Interviewer: The target is a bacterial SCP2 domain-containing protein: MKFNLLLYVLSVKLKRAAKKNARFMKFIRDKKLKLGIRTADGKSGRQYTFSKGKILSGSGLPEDPDFVMVWSDADTAFKTMSSTNEEAAVAALTEKKLQVEGDLKAFMWFSRAIDIMMGKA

The starting nanobody, numbered sequentially along its chain, is: EVQLVESGGGVVQPGGSLRLSCAASGFDIEGLHYSWVRQAPGKGPEWVSRINQLVPASYYADSVKGRFTISRDNSKNTLYLQMNSLRPEDTALYYCARWSSLWNAMKSSSQGTLVTVSS

The two are predicted to dock like this:
């Protein structure tokens, strides 16, 4: 259940950043984007929607997502997403423990949004 | 300003070779993690190769292993992807990406470079 909690906490952090972080607010202001993060077996996951400077999130799969991050399993997903090891993320993608379905540019935009939220330039 | 710019794409026949380049500006390419990712029309993205400062162990997807070689030339601040024995299924838009975490995959407006393998 750690993975679902991590995804919920991510939704809380995103919503807080949308109200409190000026750089993040500016970055997301005009973006419209729907995404999902889930495990391959479908037992864990969450959806996120960026629209009009706001973020909505909930359980389940978004309709017509721009992309979905599909993790091989929840334990791998939790360890990778909570890791400070820079290689872990690249390894997950290249080894297909994380696969992205959909629009690569949308995924990269979201990755940049998270980086801004966390204060990493 | 951090920027990565891909080049070297083009049209080649099956069995041909191309070398893609990824020129960095605004930062030194040395000591960071990089990948090449491609996306064919109507398909999901595929991360085909990666390199890190701990090399020589580079990673290749099974679809390209033995045919593609990733490398880095720090003196030219440039990352390369040597693509040999090209196949029609290698046709895609290729991007290079810098990684410092899962969440810092791209730093600038990368346009990618188009590779078309056609007889």
């Amino acid at each position: 259940m750690k993975f679902n909690l991590l995804l919920y906490v991510l939704s809380v952090k995103l919503k807080r950043a949308a109200k409190k972080n000026a750089r993040f607010m500016k970055f997301i202001r005009d973006k419209k984007l729907k995404l999902g993060i889930r495990t391959a077996d479908g037992k864990s996951g969450r959806q996120y929607t960026f629209s009009k400077g706001k973020i909505l999130s909930g359980s389940g799969l978004p309709e017509d997502p721009d992309f979905v991050m599909v993790w091989s399993d929840a334990d791998t997903a939790f360890k990778t997403m909570s890791s400070t090891n820079e290689e872990a993320a690249v390894a997950a993608l290249t080894e297909k423990k994380l696969q992205v379905e959909g629009d690569l540019k949308a995924f990269m935009w979201f990755s940049r949004a998270i980086d801004i939220m966390m204060g990493k330039a | 300003e951090v920027q990565l710019v891909e080049s070297g794409g083009g049209v080649v026949q099956p069995g041909g070779s191309l070398r893609l380049s990824c020129a960095a500006s605004g930062f030194d390419i040395e000591g960071l993690h990089y990948s090449w990712v491609r996306q064919a029309p109507g398909k999901g993205p595929e991360w085909v190769s990666r390199i890190n400062q701990l090399v020589p162990a580079s990673y290749y997807a099974d679809s390209v292993k033995g045919r593609f070689t990733i490398s880095r030339d720090n003196s030219k601040n440039t990352l390369y992807l040597q693509m040999n024995s090209l196949r029609p299924e290698d046709t895609a838009l290729y991007y290079c990406a810098r990684w410092s975490s899962l969440w810092n995959a791209m730093k600038s407006s990368s346009q990618g470079t188009l590779v078309t393998v056609s007889s």

Designer: Every structure and binding effect here is computed, presumably a reasonable guess, but never measured.

Interviewer: Do W to Y at position 103 and N to F at position 104 give the nanobody better affinity than it starts with?

Designer: No, poorer predicted affinity. Binder W103 originally rests against target M81, F110 and I114, and binder N104 against target D115. The mutant cannot be placed reliably. The smaller, more polar tyrosine may suit that greasy patch less well, but either substitution could be responsible. The starting design remains the template.

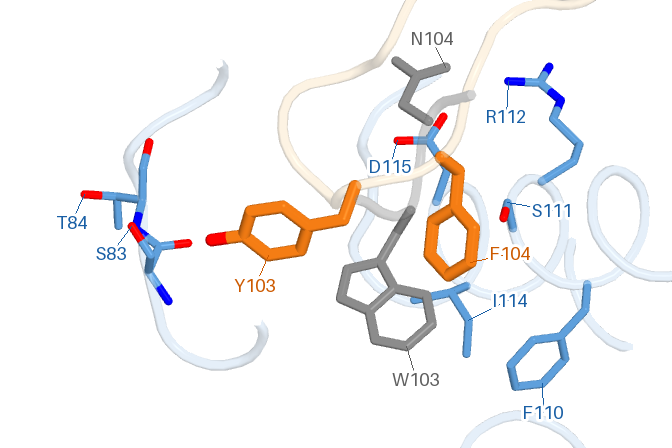
W to Y at position 103 and N to F at position 104, overlaid on the template's pose, with old side chains gray, new ones orange and target residues, including F110, I114 and D115, blue. Dashes in these pictures mark polar contacts in a single prediction; the description keeps to bonds found in a majority of the models.

Interviewer: Do R to E at position 50 and N to S at position 104 do anything to binding at all?

Designer: Yes, they are predicted to weaken it. Binder R50 forms a salt bridge with target E87, lies against V90 and A91, and hydrogen-bonds to T94. No dependable pose emerges for the mutant. Glutamate would plausibly repel target E87, although the serine may contribute too.

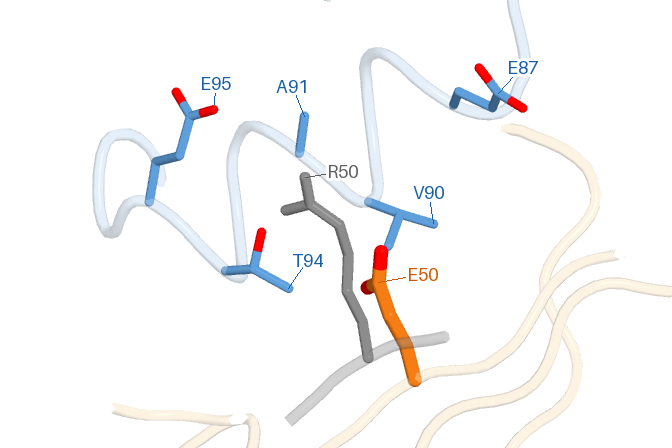
R to E at position 50, with target E87, V90, A91 and T94.

Interviewer: Do S to L at position 100 and S to Q at position 101 undermine what the template already does well?

Designer: Yes, they undermine its modelled binding. Both binder serines graze target E86, and S101 also brushes target A89 and K120. Larger side chains might disturb the loop, but such faint contacts explain little, and the mutant's placement is uncertain.

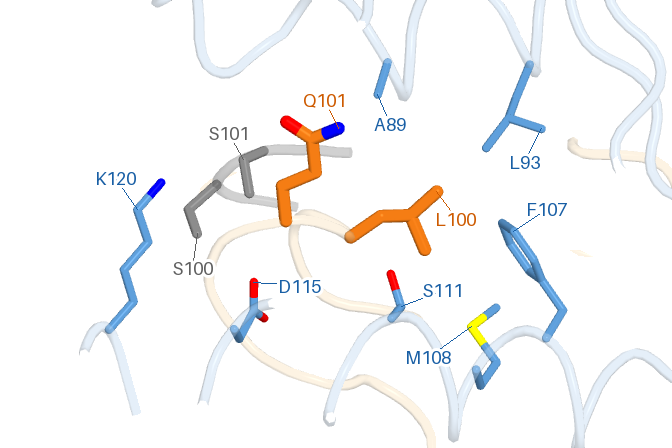
S to L at position 100 and S to Q at position 101, with target A89, L93, D115 and K120.

Interviewer: Is affinity better with S to R at position 35 and N to I at position 52?

Designer: No, it is expected to be poorer. Binder N52 hydrogen-bonds to target E87, which an isoleucine side chain cannot do. Binder S35 skims target V90, where a long, charged arginine may fit badly. Without a trustworthy pose, both remain possible causes.

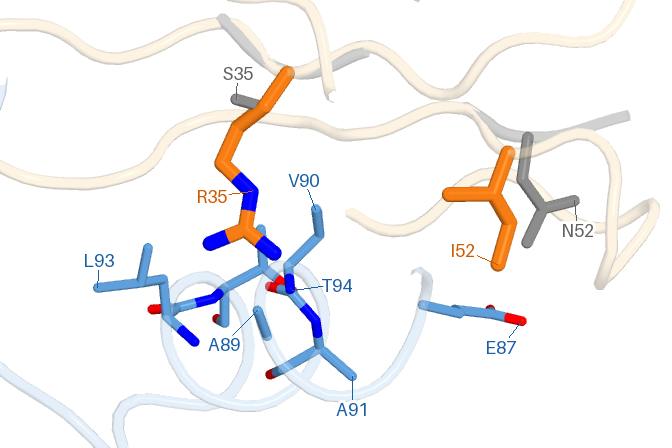
S to R at position 35 and N to I at position 52, overlaid on the template's pose beside target E87 and V90.

Interviewer: Do Y to A at position 59 and W to V at position 103 affect binding?

Designer: Yes, computed binding weakens. Binder Y59 leans on target T94 and hydrogen-bonds to its backbone, while binder W103 covers a hydrophobic patch. Shrinking both aromatics probably sacrifices buried surface, though the new contacts are unresolved.

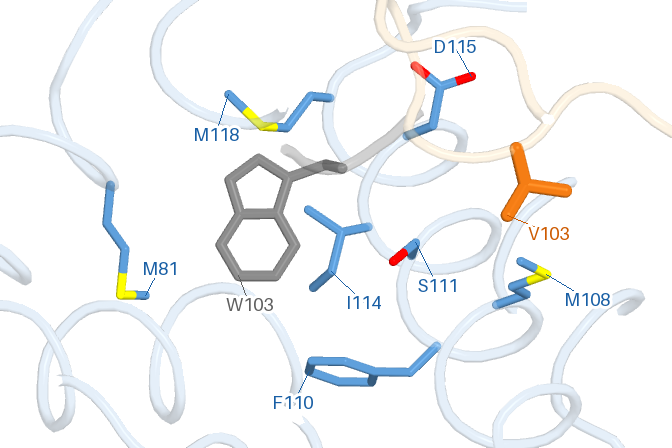
W to V at position 103, overlaid on the template's pose near target M81, F110 and I114.

Interviewer: Does S to R at position 35 undermine the template when paired with N to L at position 52?

Designer: Yes, predicted binding suffers, and no clear arrangement emerges. Leucine, like isoleucine, has no side-chain donor for target E87. Since both mutants share the arginine, they cannot show whether that hydrogen bond is what matters.

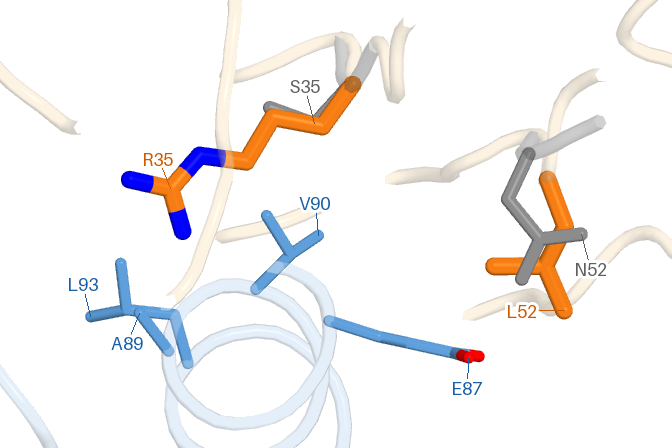
S to R at position 35 and N to L at position 52, overlaid on the template's pose near target E87, V90 and L93.

Interviewer: Do S to I at position 35 and S to N at position 100 improve affinity?

Designer: No, modelled affinity is poorer. These binder serines only brush target V90 and E86, respectively, and the mutant has no settled pose. Small residues may simply fit better here, but the contacts don't establish that.

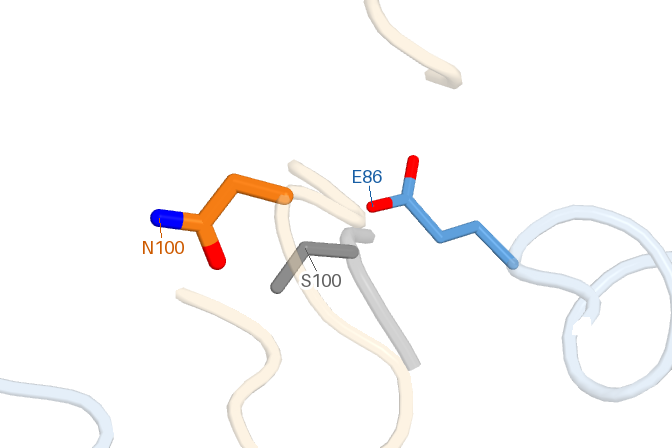
S to N at position 100, overlaid on the template's pose beside target E86.

Interviewer: Do N to K at position 52 and W to I at position 103 make any difference?

Designer: Yes, they weaken predicted binding. Lysine could in principle pair with target E87, but the placement is too doubtful to show it. Isoleucine offers target M81, F110 and I114 much less surface than tryptophan, which might outweigh any attraction.

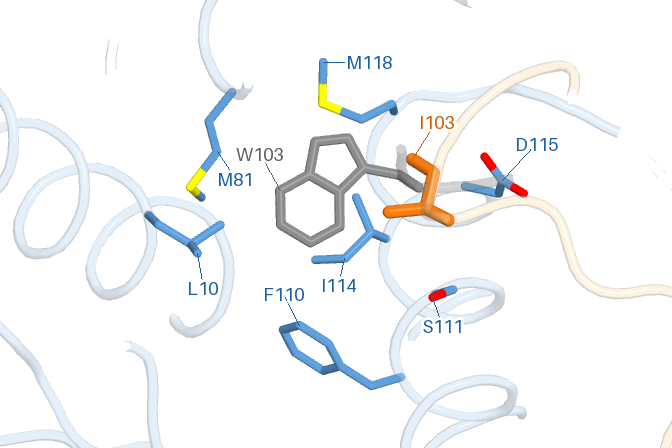
W to I at position 103, with target M81, F110 and I114.

Interviewer: Do W to F at position 103 and N to F at position 104 undercut the template?

Designer: Yes, in the prediction they do. Phenylalanine keeps binder position 103 aromatic, but at 104 it replaces a polar neighbor of target D115 with a bulky ring. That could be unfavorable, though there is no reliable pose and the two effects are inseparable.

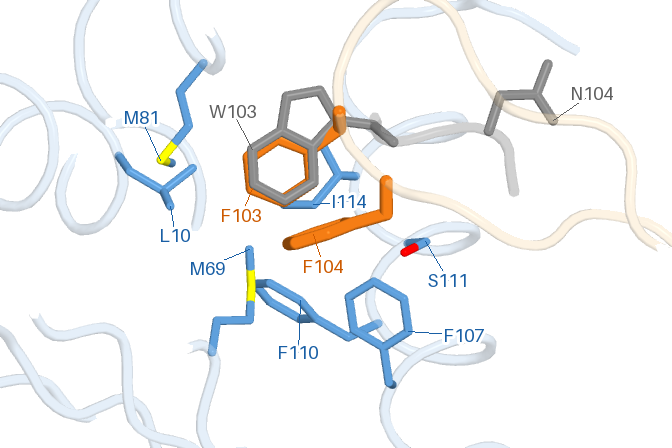
W to F at position 103 and N to F at position 104, overlaid on the template's pose near target M81, F110 and I114.

Interviewer: Does W to F at position 103 give better affinity alongside S to G at position 101?

Designer: No, poorer computed affinity. Binder S101 makes only glancing contacts, but glycine may loosen the loop just as the ring facing target M81, F110 and I114 gets smaller. Where the mutant sits is unclear, so this is conjecture.

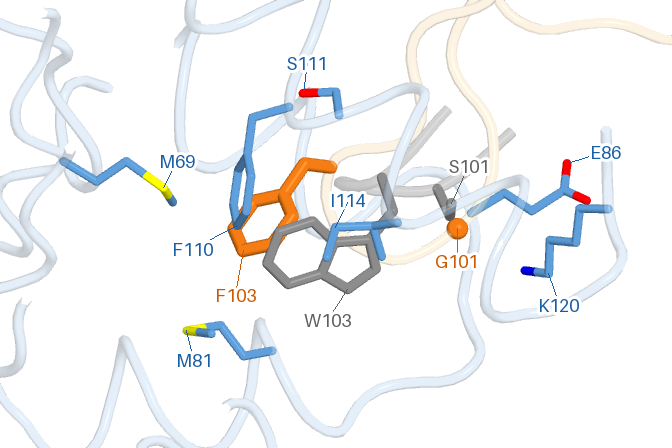
W to F at position 103 and S to G at position 101, with target M81, E86, F110 and I114.

Interviewer: Does binding respond to N to Y at position 52 and W to A at position 103?

Designer: Yes, it is expected to weaken. Alanine removes nearly all of the side chain that meets the target's hydrophobic patch, and tyrosine may be too bulky beside target E87. The prediction offers no convincing complex to check either idea against.

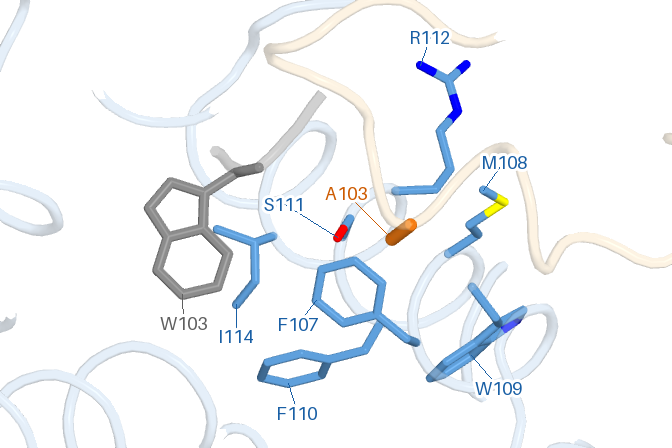
W to A at position 103, overlaid on the template's pose near target F107, F110 and I114.

Interviewer: Do Y to F at position 59 and W to Q at position 103 undermine the template?

Designer: Yes, modelled binding declines, and the pose is uncertain. Phenylalanine lacks the hydroxyl that presumably bonds to the backbone of target T94, and polar glutamine seems a poor partner for target M81, F110 and I114. The template is still the starting design.

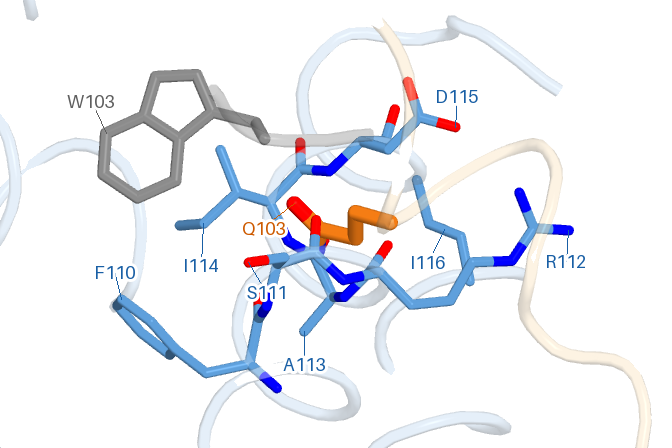
W to Q at position 103, overlaid on the template's pose near target F110, S111 and I114.

Interviewer: Do L to T at position 102 and A to E at position 105 give better affinity?

Designer: Yes, better predicted affinity, and this mutant becomes the template. Binder L102 rests on target W71, whereas T102 lightly touches target T80, S83, N85, E86 and A89. Binder E105 grazes target S111, as alanine does, and also M108. Meanwhile, binder S101 gains a hydrogen bond to target D115. The loop may be settling more favorably, but neither substitution can take sole credit.

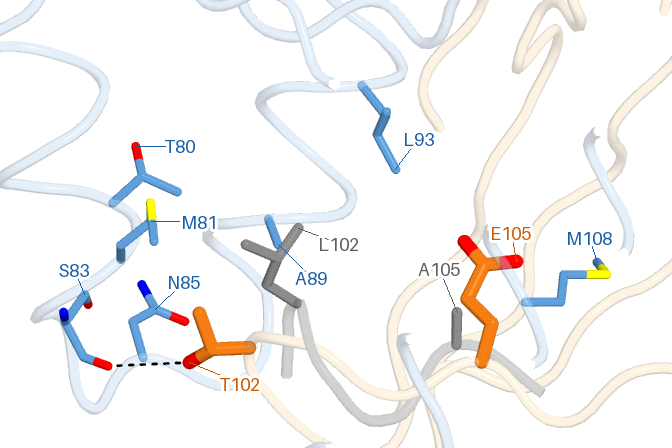
L to T at position 102 and A to E at position 105, with target T80, S83, N85, A89 and M108.

Interviewer: Do R to D at position 50 and W to S at position 99 do anything to binding?

Designer: Yes, they greatly weaken predicted binding, leaving no credible pose. Aspartate puts a negative charge where binder R50 pairs with target E87. Serine removes the broad ring that binder W99 lays against target V90 and L93. Charge pairing and hydrophobic burial probably suffer together.

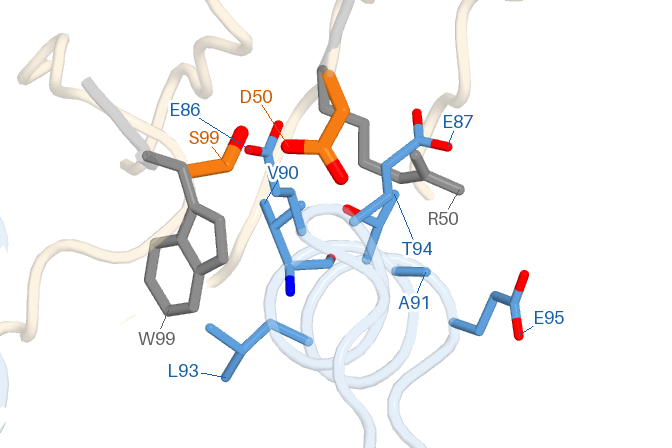
R to D at position 50 and W to S at position 99, overlaid on the template's pose near target E87, V90 and L93.

Interviewer: Do Q to G at position 53 and W to D at position 103 undermine what this template does well?

Designer: Yes, severely, by the prediction. Binder Q53 hardly reaches target E86, but binder W103 now nestles against target M69, M81, F110 and I114. Putting a charge among those nonpolar residues seems the likelier cost, though it isn't isolated and the mutant's contacts are unknown.

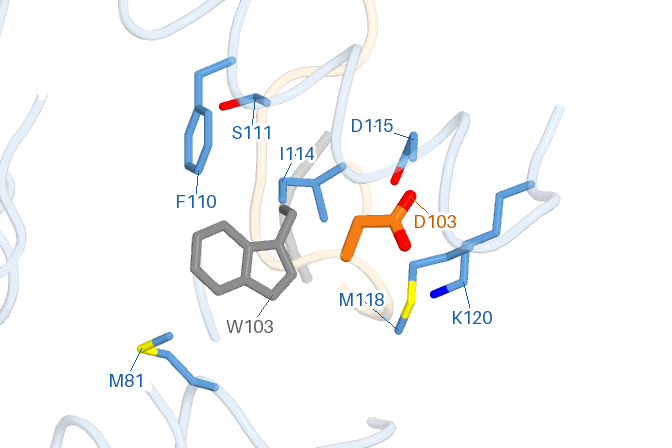
W to D at position 103, overlaid on the template's pose near target M81, F110, I114 and D115.

Interviewer: Does affinity improve with R to E at position 50 and K to G at position 107?

Designer: No, computed affinity is far poorer, with no secure placement. Binder position 50 again loses the charge that complements target E87, and glycine removes the side chain that binder K107 rests on target M108. Every acidic replacement at 50 fares badly, which suggests repulsion, although each comes with another substitution.

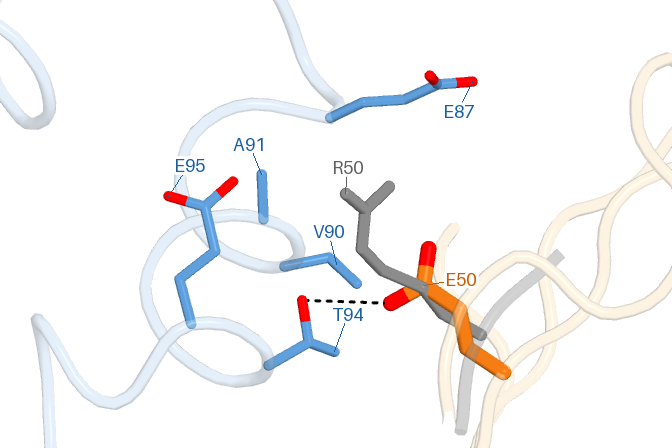
R to E at position 50, with target E87, V90, T94 and E95.

Interviewer: Do T to K at position 102 and W to F at position 103 change binding at all?

Designer: Yes, they are predicted to strengthen it, and both enter the template. Binder K102 replaces threonine's light touches with a hydrogen bond to the backbone of target M81. Binder F103 keeps target M69 but trades M81, F110 and I114 for F107 and S111. Elsewhere, binder N104 meets target M108, the backbone of binder S110 bonds to target K105, and binder R50 loses its hydrogen bond to target T94. The same phenylalanine appears in two losing mutants, so its value may depend on its neighbors, or lysine may supply the gain.

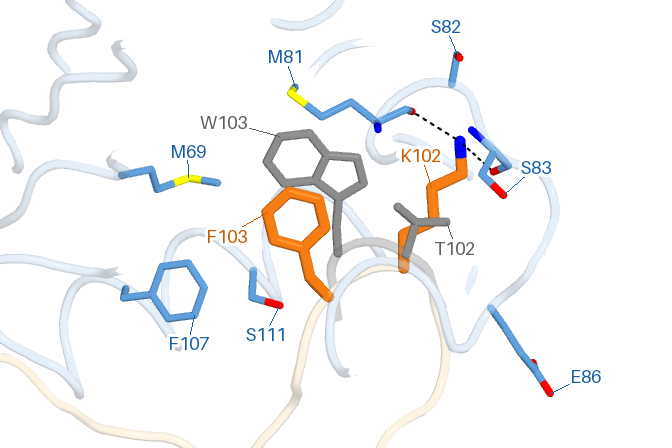
T to K at position 102 and W to F at position 103, with target M69, M81, F107 and S111.

Interviewer: Do D to T at position 28 and N to F at position 104 undermine that template?

Designer: Yes, modelled binding drops, so neither is kept. Binder position 28 has no consistent target contact either way. Binder N104 touches target M108 and bonds through its backbone to target S111, whereas F104 lies against target M69, M81 and I114. Binder F103 leaves target S111 and gains L10 and M81. Binder E105 meets target D115, while binder S101 loses its hydrogen bond there. The added hydrophobic contact apparently fails to repay the disturbed polar ones.

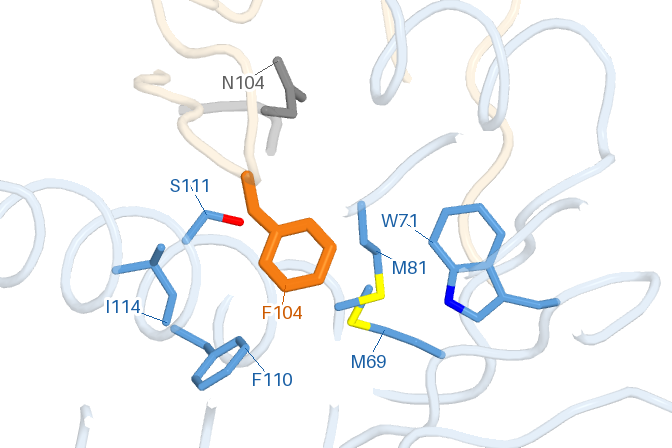
N to F at position 104, with the template overlaid on the mutant's pose near target M69, M81 and I114.

Interviewer: Do N to S at position 52 and M to V at position 106 give better affinity than the template has?

Designer: Yes, better predicted affinity, and both are kept. In this template, binder N52 merely rests against target E87, whereas S52 hydrogen-bonds to it. Binder V106 contacts target M108 as methionine does, while binder N104 loses its contact there. Serine may position its donor better, and valine is less flexible, but their shares are unknown.

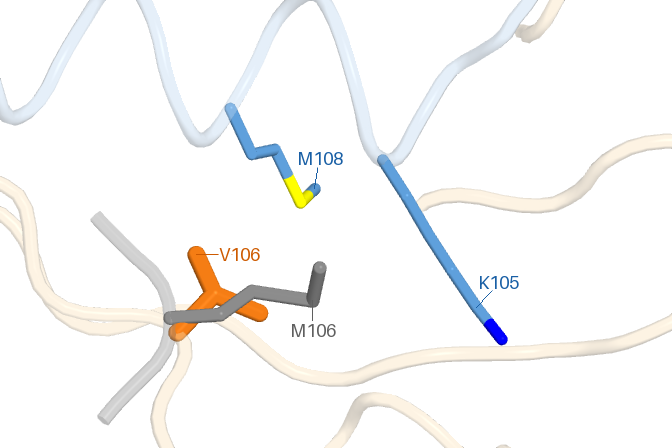
M to V at position 106, with target K105 and M108.

Interviewer: Which design comes out best overall?

Designer: That last mutant: EVQLVESGGGVVQPGGSLRLSCAASGFDIEGLHYSWVRQAPGKGPEWVSRISQLVPASYYADSVKGRFTISRDNSKNTLYLQMNSLRPEDTALYYCARWSSKFNEVKSSSQGTLVTVSS

It carries N to S at position 52, L to K at 102, W to F at 103, A to E at 105 and M to V at 106. It is predicted to bind far better than the start, with moderate confidence in the interface.

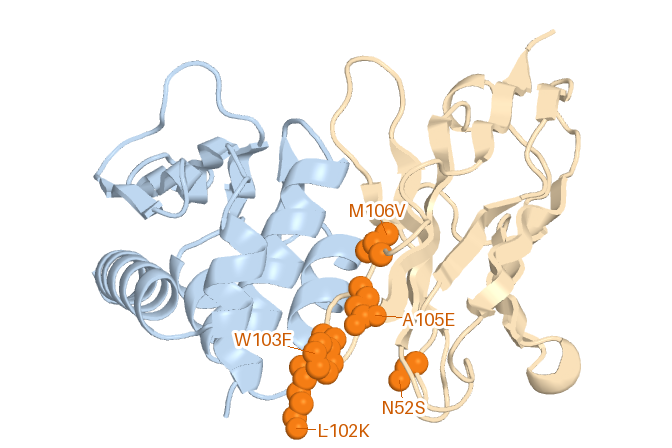
The whole final complex, with the target pale blue, the binder pale orange and side chains that differ from the start as orange spheres.

Interviewer: What does this target want from a binder?

Designer: The predictions favor a hydrophobic core against its helices. Binder V37, P45, W47 and Y95 gather around target L104. Binder W47 also reaches target L93, V100 and F107, binder W99 covers target V90 and L93, and binder V106 meets target M108. Much of this core is never substituted, so its importance is inferred from contacts.

They also favor a positive charge and hydrogen-bond donors facing the target's acidic pair: binder R50 and S52 at target E87, and binder H33 at target E86. Binder E46 pairs with target K96, binder Q39 bonds to the backbone of target G102 and L104, and the backbone of binder S110 bonds to target K105. Binder K107 remains near the like-charged target R112, a possible liability.

In the binder's loop, the favored combination is K102, F103 and E105, although none is among the final design's steady contacts. The predictions disfavor mutants with an acid at binder position 50, a nonaromatic residue at 103, phenylalanine at 104, or larger side chains at 35, 52 or 100. Because the substitutions all come in pairs, these are trends rather than verdicts on single residues.